Mutating a minibinder against glycine cleavage system H protein

The target is glycine cleavage system H protein: MTYYSESHEYVRVEGEFGYIGITDYAQKALGNIVYVDMPEVDDEVTAGEDFGAVESVKAASDLTSPVSGTVVEVNDALADRPALINEDAAANWLIKVKLADLSELDALMNEEDYLATVQ

The starting minibinder is: LAELIGEYIVMIAKIKAKIAALDMGDDKDRRKAARLQEHLEFTQRRLVEATREWMRQNGLPPN

Modelled complex:
């Protein structure tokens, strides 16, 4: 199930793991993405704190983690081709984390509530 | 264009602050500093390019 933050990050939860990326709304608002800054495997991320950044042809923004955990995988394709996020934001997640605290999901929006905030 | 230049200035300031807060005696912080330095240099190049384009569009000589 996918959960959403007000700052337009998502976490797709599969078991004890979460795939974190930016929403389709966010990539449309940013425009063509030219750079992503991502943590490394074994780094810690904390809910509500930045974990990286994204730059596009018209904007630059920090990325705020929706959940806390340990990075277990980084989507290395985005280092070479950050515009893959523009092609399919849901498929092109940035990091996979082992979730530290599943109760943090309670503070996030479901898809219906998120779509209502961006419509 | 001027709005983008402002965003790069803010991002550069944020990156510099993050680097300044790190403990360079710590291995994890040294790796994070290297990552942030690469991001900083990318953003600085983008600022230079955007500033030059803004000056060109406004009839100003490049710096």

All structures and binding effects described here are computed rather than measured.

1. It seems from the prediction that M11L/R46K is unfavorable to binding. In the starting design, binder Met11 rests against target Ala60 and Ser61, while binder Arg46 only grazes the surface. The variant cannot be placed reliably, so its contacts offer no explanation. The starting design remains the current lead.

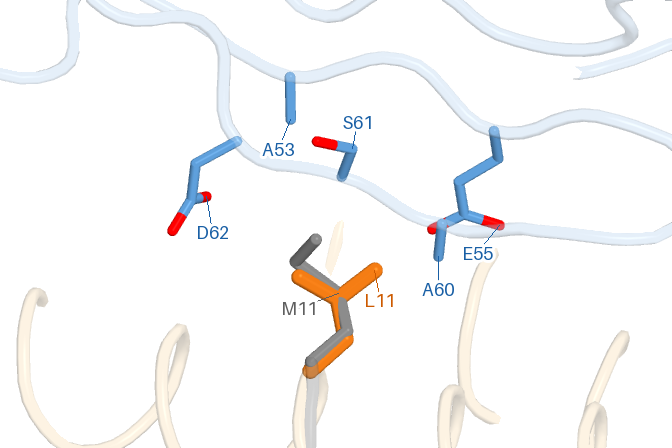
M11L is overlaid on the earlier pose near target Ala60, Ser61 and Asp62, with the old side chain gray, the new one orange and target residues blue. Dashes in these pictures mark polar contacts in a single prediction; the text follows the consensus of the predictions, so the two can differ.

2. For G6P/D27P, the model expects binding to hold. Neither binder position makes a lasting target contact before or after. Proline often disrupts helices, but these two appear tolerated. With no gain, the current lead stays.

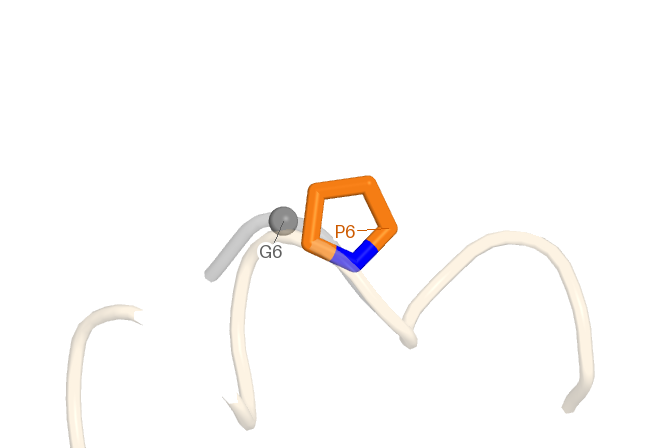
G6P is shown, with no target residue near enough to draw.

3. After E38K/R46M, the predicted affinity is about the same. Both binder positions only skim the target, whichever side chain they carry, which may explain the indifference. Binder Leu4 and Met11 gain some packing, but the pair is not kept.

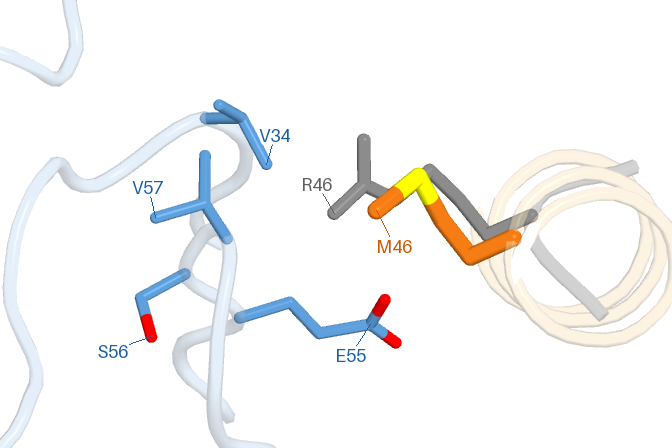
R46M is shown beside target Val34, Glu55 and Ser56.

4. Summary for Y8L/M11Q: a large predicted improvement. On the binder's first helix, Leu8 gives up the packing of Tyr8 against target Ala60. Binder Gln11 still lies against that alanine and adds a hydrogen bond to target Asp62, which methionine's side chain cannot donate. Binder Arg46 also gains packing on target Val34 and a salt bridge to Glu55. A smaller residue at position 8 may let the helices settle better, though the two effects cannot be separated. This becomes the current lead.

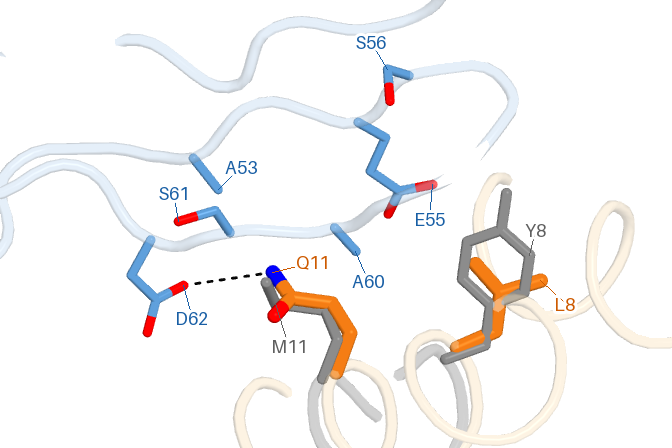
Y8L/M11Q is shown with target Glu55, Ala60 and Asp62.

5. It seems that L8Y/E38P, modelled in the current lead, is highly unfavorable to binding. Both binder positions remain marginal contacts, yet binder Arg46 loses its hold on target Val34, Glu55 and Ser56. The restored tyrosine's bulk, or a proline distorting the second helix, could be responsible. Neither is kept.

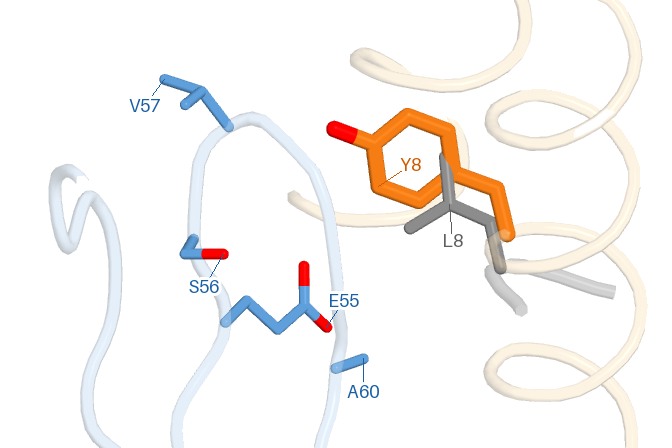
L8Y is shown near target Glu55, Ser56 and Ala60.

6. For R35I/R46K, the model expects binding to fall sharply, and it finds no dependable bound arrangement. In the current lead, binder Arg35 forms a salt bridge with target Asp37 and hydrogen bonds to the backbone of Met38 and Phe51. Isoleucine can do neither, and lysine may only partly replace binder Arg46. The pair is dropped.

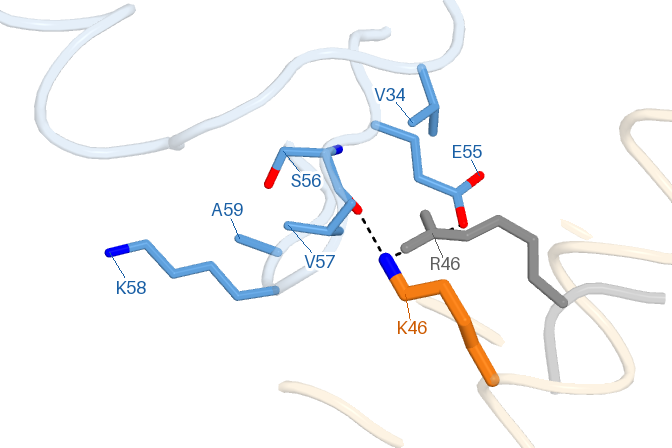
R46K is shown near target Val34, Glu55 and Ser56.

7. After E7N/F42I, the computed affinity is lower. Binder Glu7 packs against target Ala59 and hydrogen bonds to the Ala60 backbone, whereas Asn7 hardly reaches them. Binder Phe42 covers target Val34, Tyr35 and Glu55, but Ile42 retains only Tyr35. Both replacements may be too small, and the current lead stands.

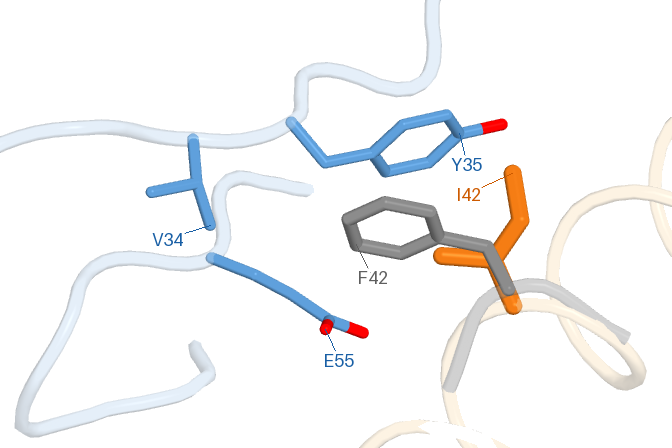
F42I is shown with target Val34, Tyr35 and Glu55.

8. Summary for R35W/H39E: a large predicted setback, with no trustworthy placement. The pair removes both binder Arg35 and binder His39, which hydrogen bonds to target Glu55. Losing a positive charge and adding a negative one near target Asp37 and Glu55 probably suits this acidic patch poorly. Neither mutation goes forward.

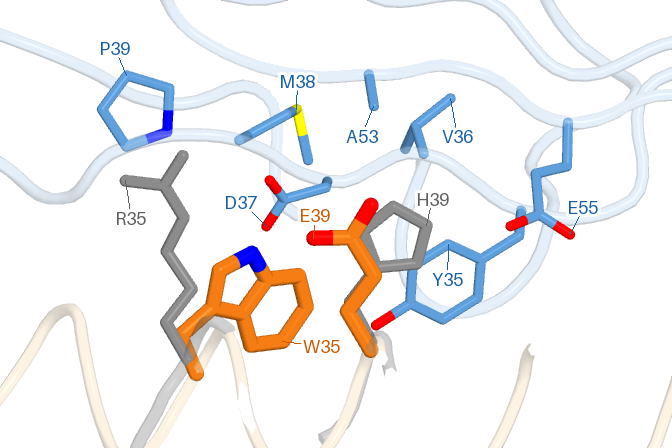
R35W/H39E is overlaid on the earlier pose near target Tyr35, Asp37 and Glu55.

9. It seems from the model that Q11N/K18A is strongly unfavorable to binding, and the bound position becomes uncertain. In the current lead, binder Gln11 and Lys18 both engage target Asp62, and the lysine also pairs with target Asp50. Alanine cannot form salt bridges, and asparagine may be too short for the hydrogen bond. The pair is discarded.

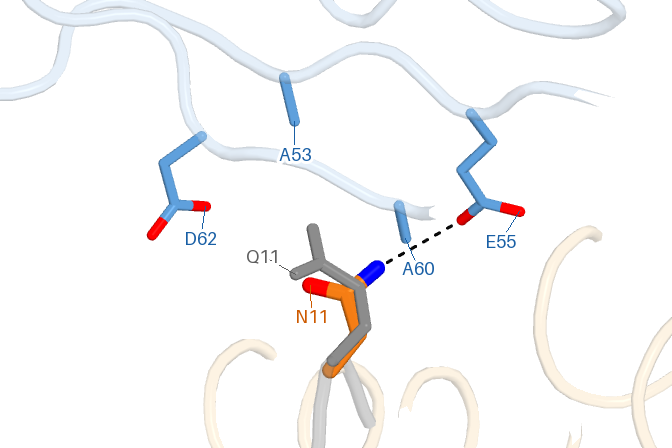
Q11N is shown near target Ala60 and Asp62.

10. For L4S/L36Q, the model expects binding to fall steeply. Binder Gln36 gains a hydrogen bond to target Asp37, but Ser4 loses the leucine's packing against target Val57 and Lys58. Binder Glu7 and Gln11 also lose their hydrogen bonds, suggesting that Leu4 helps seat the first helix. The current lead is unchanged.

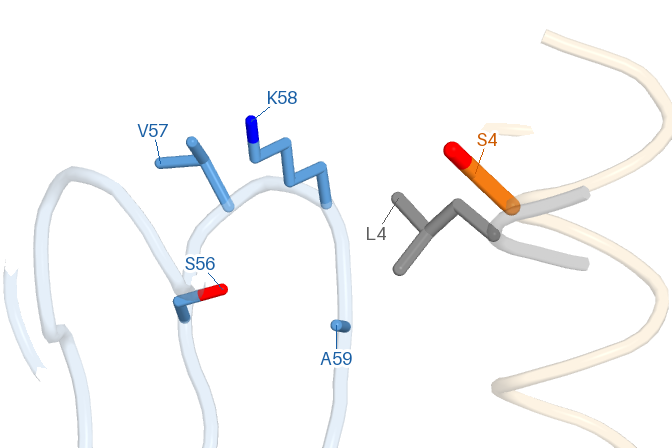
L4S is shown beside target Val57, Lys58 and Ala59.

11. After R31Q/F42W, the predicted affinity is lower. Binder Gln31 lacks the arginine's salt bridge to target Glu40, and binder Trp42 packs against target Val34 and Tyr35 but no longer Glu55. Binder Arg35 and Arg46 lose contacts too, perhaps because the larger ring shifts their helix. Neither mutation is kept.

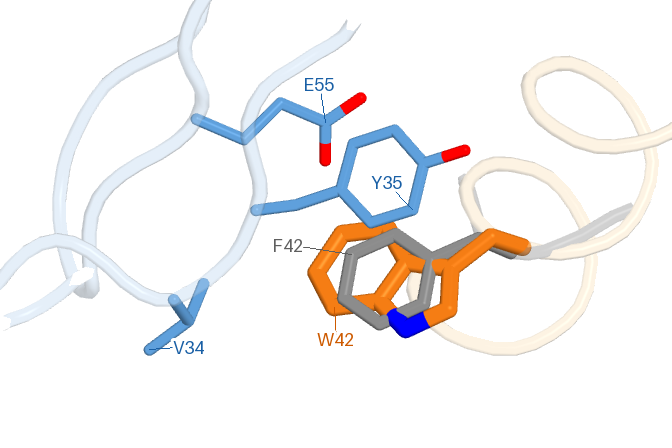
F42W is shown with target Val34, Tyr35 and Glu55.

12. Summary for H39Y/R46Y: a predicted improvement. Binder Tyr39 preserves the histidine's contacts, including the hydrogen bond to target Glu55, and extends its packing to Ala53 and Glu55. Binder Tyr46 gives up the salt bridge to target Glu55, but packs against Val34 and Ser56 and still bonds to the Ser56 backbone. Broad rings that also hydrogen bond plausibly outweigh that loss and some reduced packing by binder Arg35 and Phe42. This becomes the current lead.

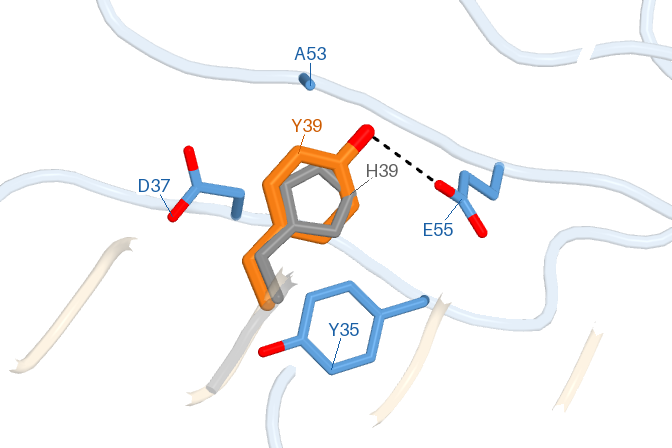
H39Y is shown with target Tyr35, Asp37, Ala53 and Glu55.

13. It seems that Q11Y/L36K, modelled in the current lead, is very unfavorable to binding. Binder Tyr11 hydrogen bonds to both the side chain and backbone of target Asp62, and binder Lys36 gains a salt bridge to target Asp37. However, binder Leu4 loses packing on target Lys58 and Ala59, and binder Arg35 loses its bond to target Phe51. The local gains may come at the expense of overall fit, and the pair is dropped.

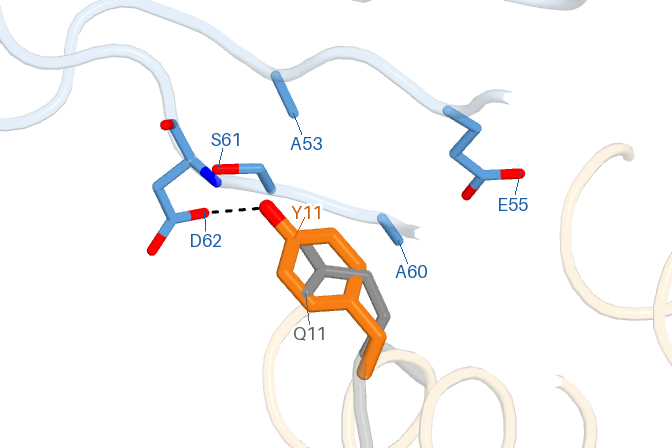
Q11Y is shown near target Ala60, Ser61 and Asp62.

14. For E7D/Q11M, the model expects binding to fall. Binder Asp7 still bonds to the target Ala60 backbone, but target Asp62 loses both its hydrogen bond from binder position 11 and its salt bridge with binder Lys18. This is consistent with a useful role for Gln11, without isolating it. The current lead stays.

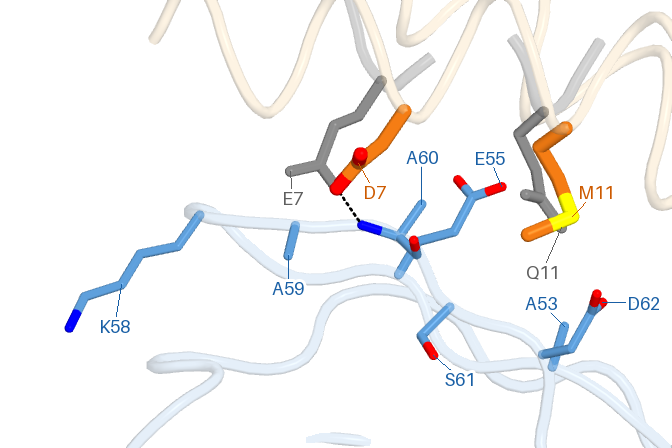
E7D/Q11M is shown with target Ala59, Ala60 and Asp62.

15. After R31Y/R35S, the predicted affinity is much lower, and no reliable complex emerges. In the current lead, binder Arg31 pairs with target Glu40 and Asp43, and binder Arg35 with target Asp37. Neutral replacements presumably leave these acids without partners. Both arginines are retained.

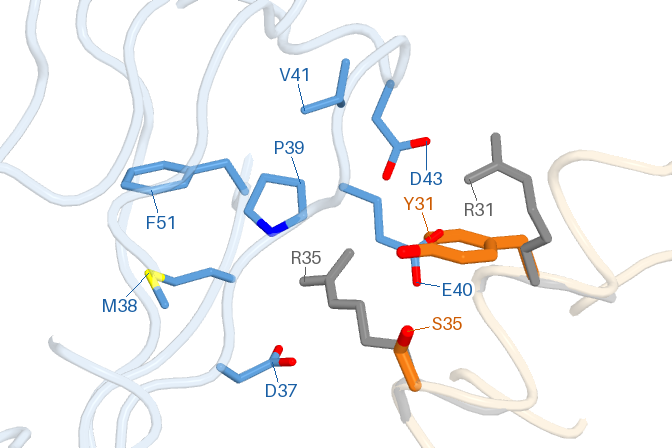
R31Y/R35S is overlaid on the earlier pose near target Asp37, Glu40 and Asp43.

16. Summary for G6P/E38K: a predicted improvement. Binder position 6 still makes no stable contact, and position 38 still only brushes target Tyr35, so contacts do not explain the gain. Added positive charge might suit this acidic target, although each mutation appeared earlier in a neutral pair. This becomes the current lead.

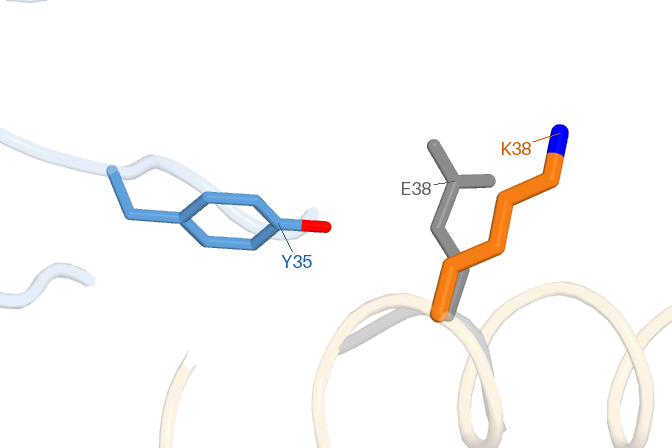
E38K is shown beside target Tyr35.

17. It seems from the prediction that R35D/F42V is strongly unfavorable to binding, leaving the binder without a convincing placement. Aspartate at binder position 35 would probably repel target Asp37, and valine offers less surface than binder Phe42 to target Val34 and Tyr35. Neither is carried forward.

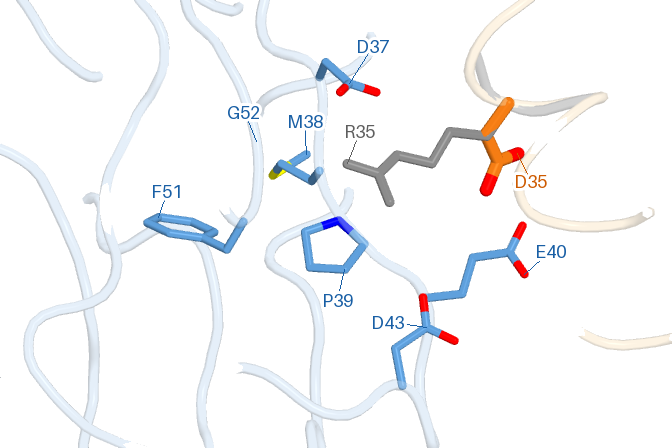
R35D is overlaid on the earlier pose near target Asp37, Met38 and Phe51.

18. For L4S/R31K, the model expects binding to fall. Binder Lys31 forms salt bridges with target Glu40 and Asp43, where the current lead's arginine makes only glancing contact. However, binder Ser4 keeps target Lys58 but loses Ala59, binder Glu7 loses its contacts, and binder Lys14 loses its bridge to target Asp62. As in trial 10, serine accompanies a loosened first helix. The pair is not kept.

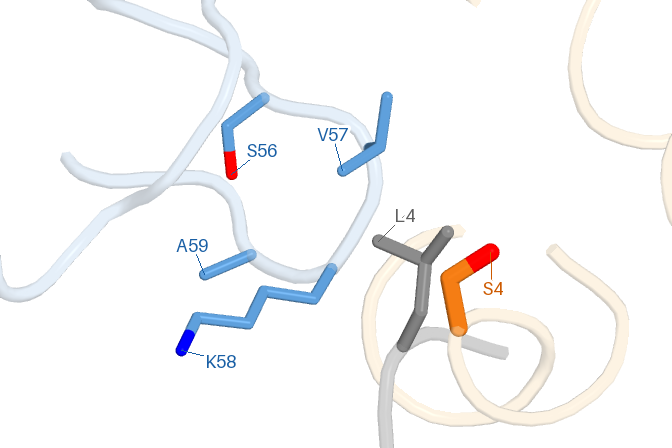
L4S is shown near target Val57, Lys58 and Ala59.

The best design overall comes from trial 16. It carries G6P/Y8L/M11Q/E38K/H39Y/R46Y, has a confidently modelled interface, and is predicted to bind far better than the start.

Its sequence is: LAELIPELIVQIAKIKAKIAALDMGDDKDRRKAARLQKYLEFTQRYLVEATREWMRQNGLPPN

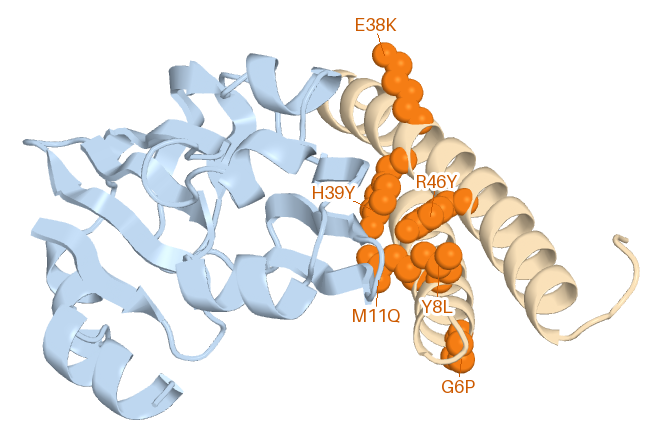
The final complex is shown with the target pale blue, the binder pale orange and the mutated side chains as orange spheres.

The predictions favor a binder that meets this target's acids with well-placed positive charges and hydrogen bond donors. On the first helix, that means Gln11, Lys14 and Lys18 around target Asp62, with Lys18 also reaching target Asp50. The binder's hydrophobic Leu4 and long, polar Glu7 hold the target stretch from Lys58 to Ala60, and leucine appears preferable to tyrosine at binder position 8.

On the second helix, the predictions favor Arg35 against target Asp37 and the nearby backbone; every pair that replaces it fares far worse. Aromatic Tyr39, Phe42 and Tyr46 on the binder cover the target surface around Val34, Tyr35, Ala53 and Ser56, while binder Tyr39 and Thr43 hydrogen bond to target Glu55.

Because all mutations come in pairs, these individual preferences are inferences. The predictions argue against shrinking binder Leu4 or Phe42, enlarging Phe42 to tryptophan, removing partners of target Asp62, or placing acids at binder positions 35 and 39. They also disfavor gaining a new polar contact at the cost of established ones.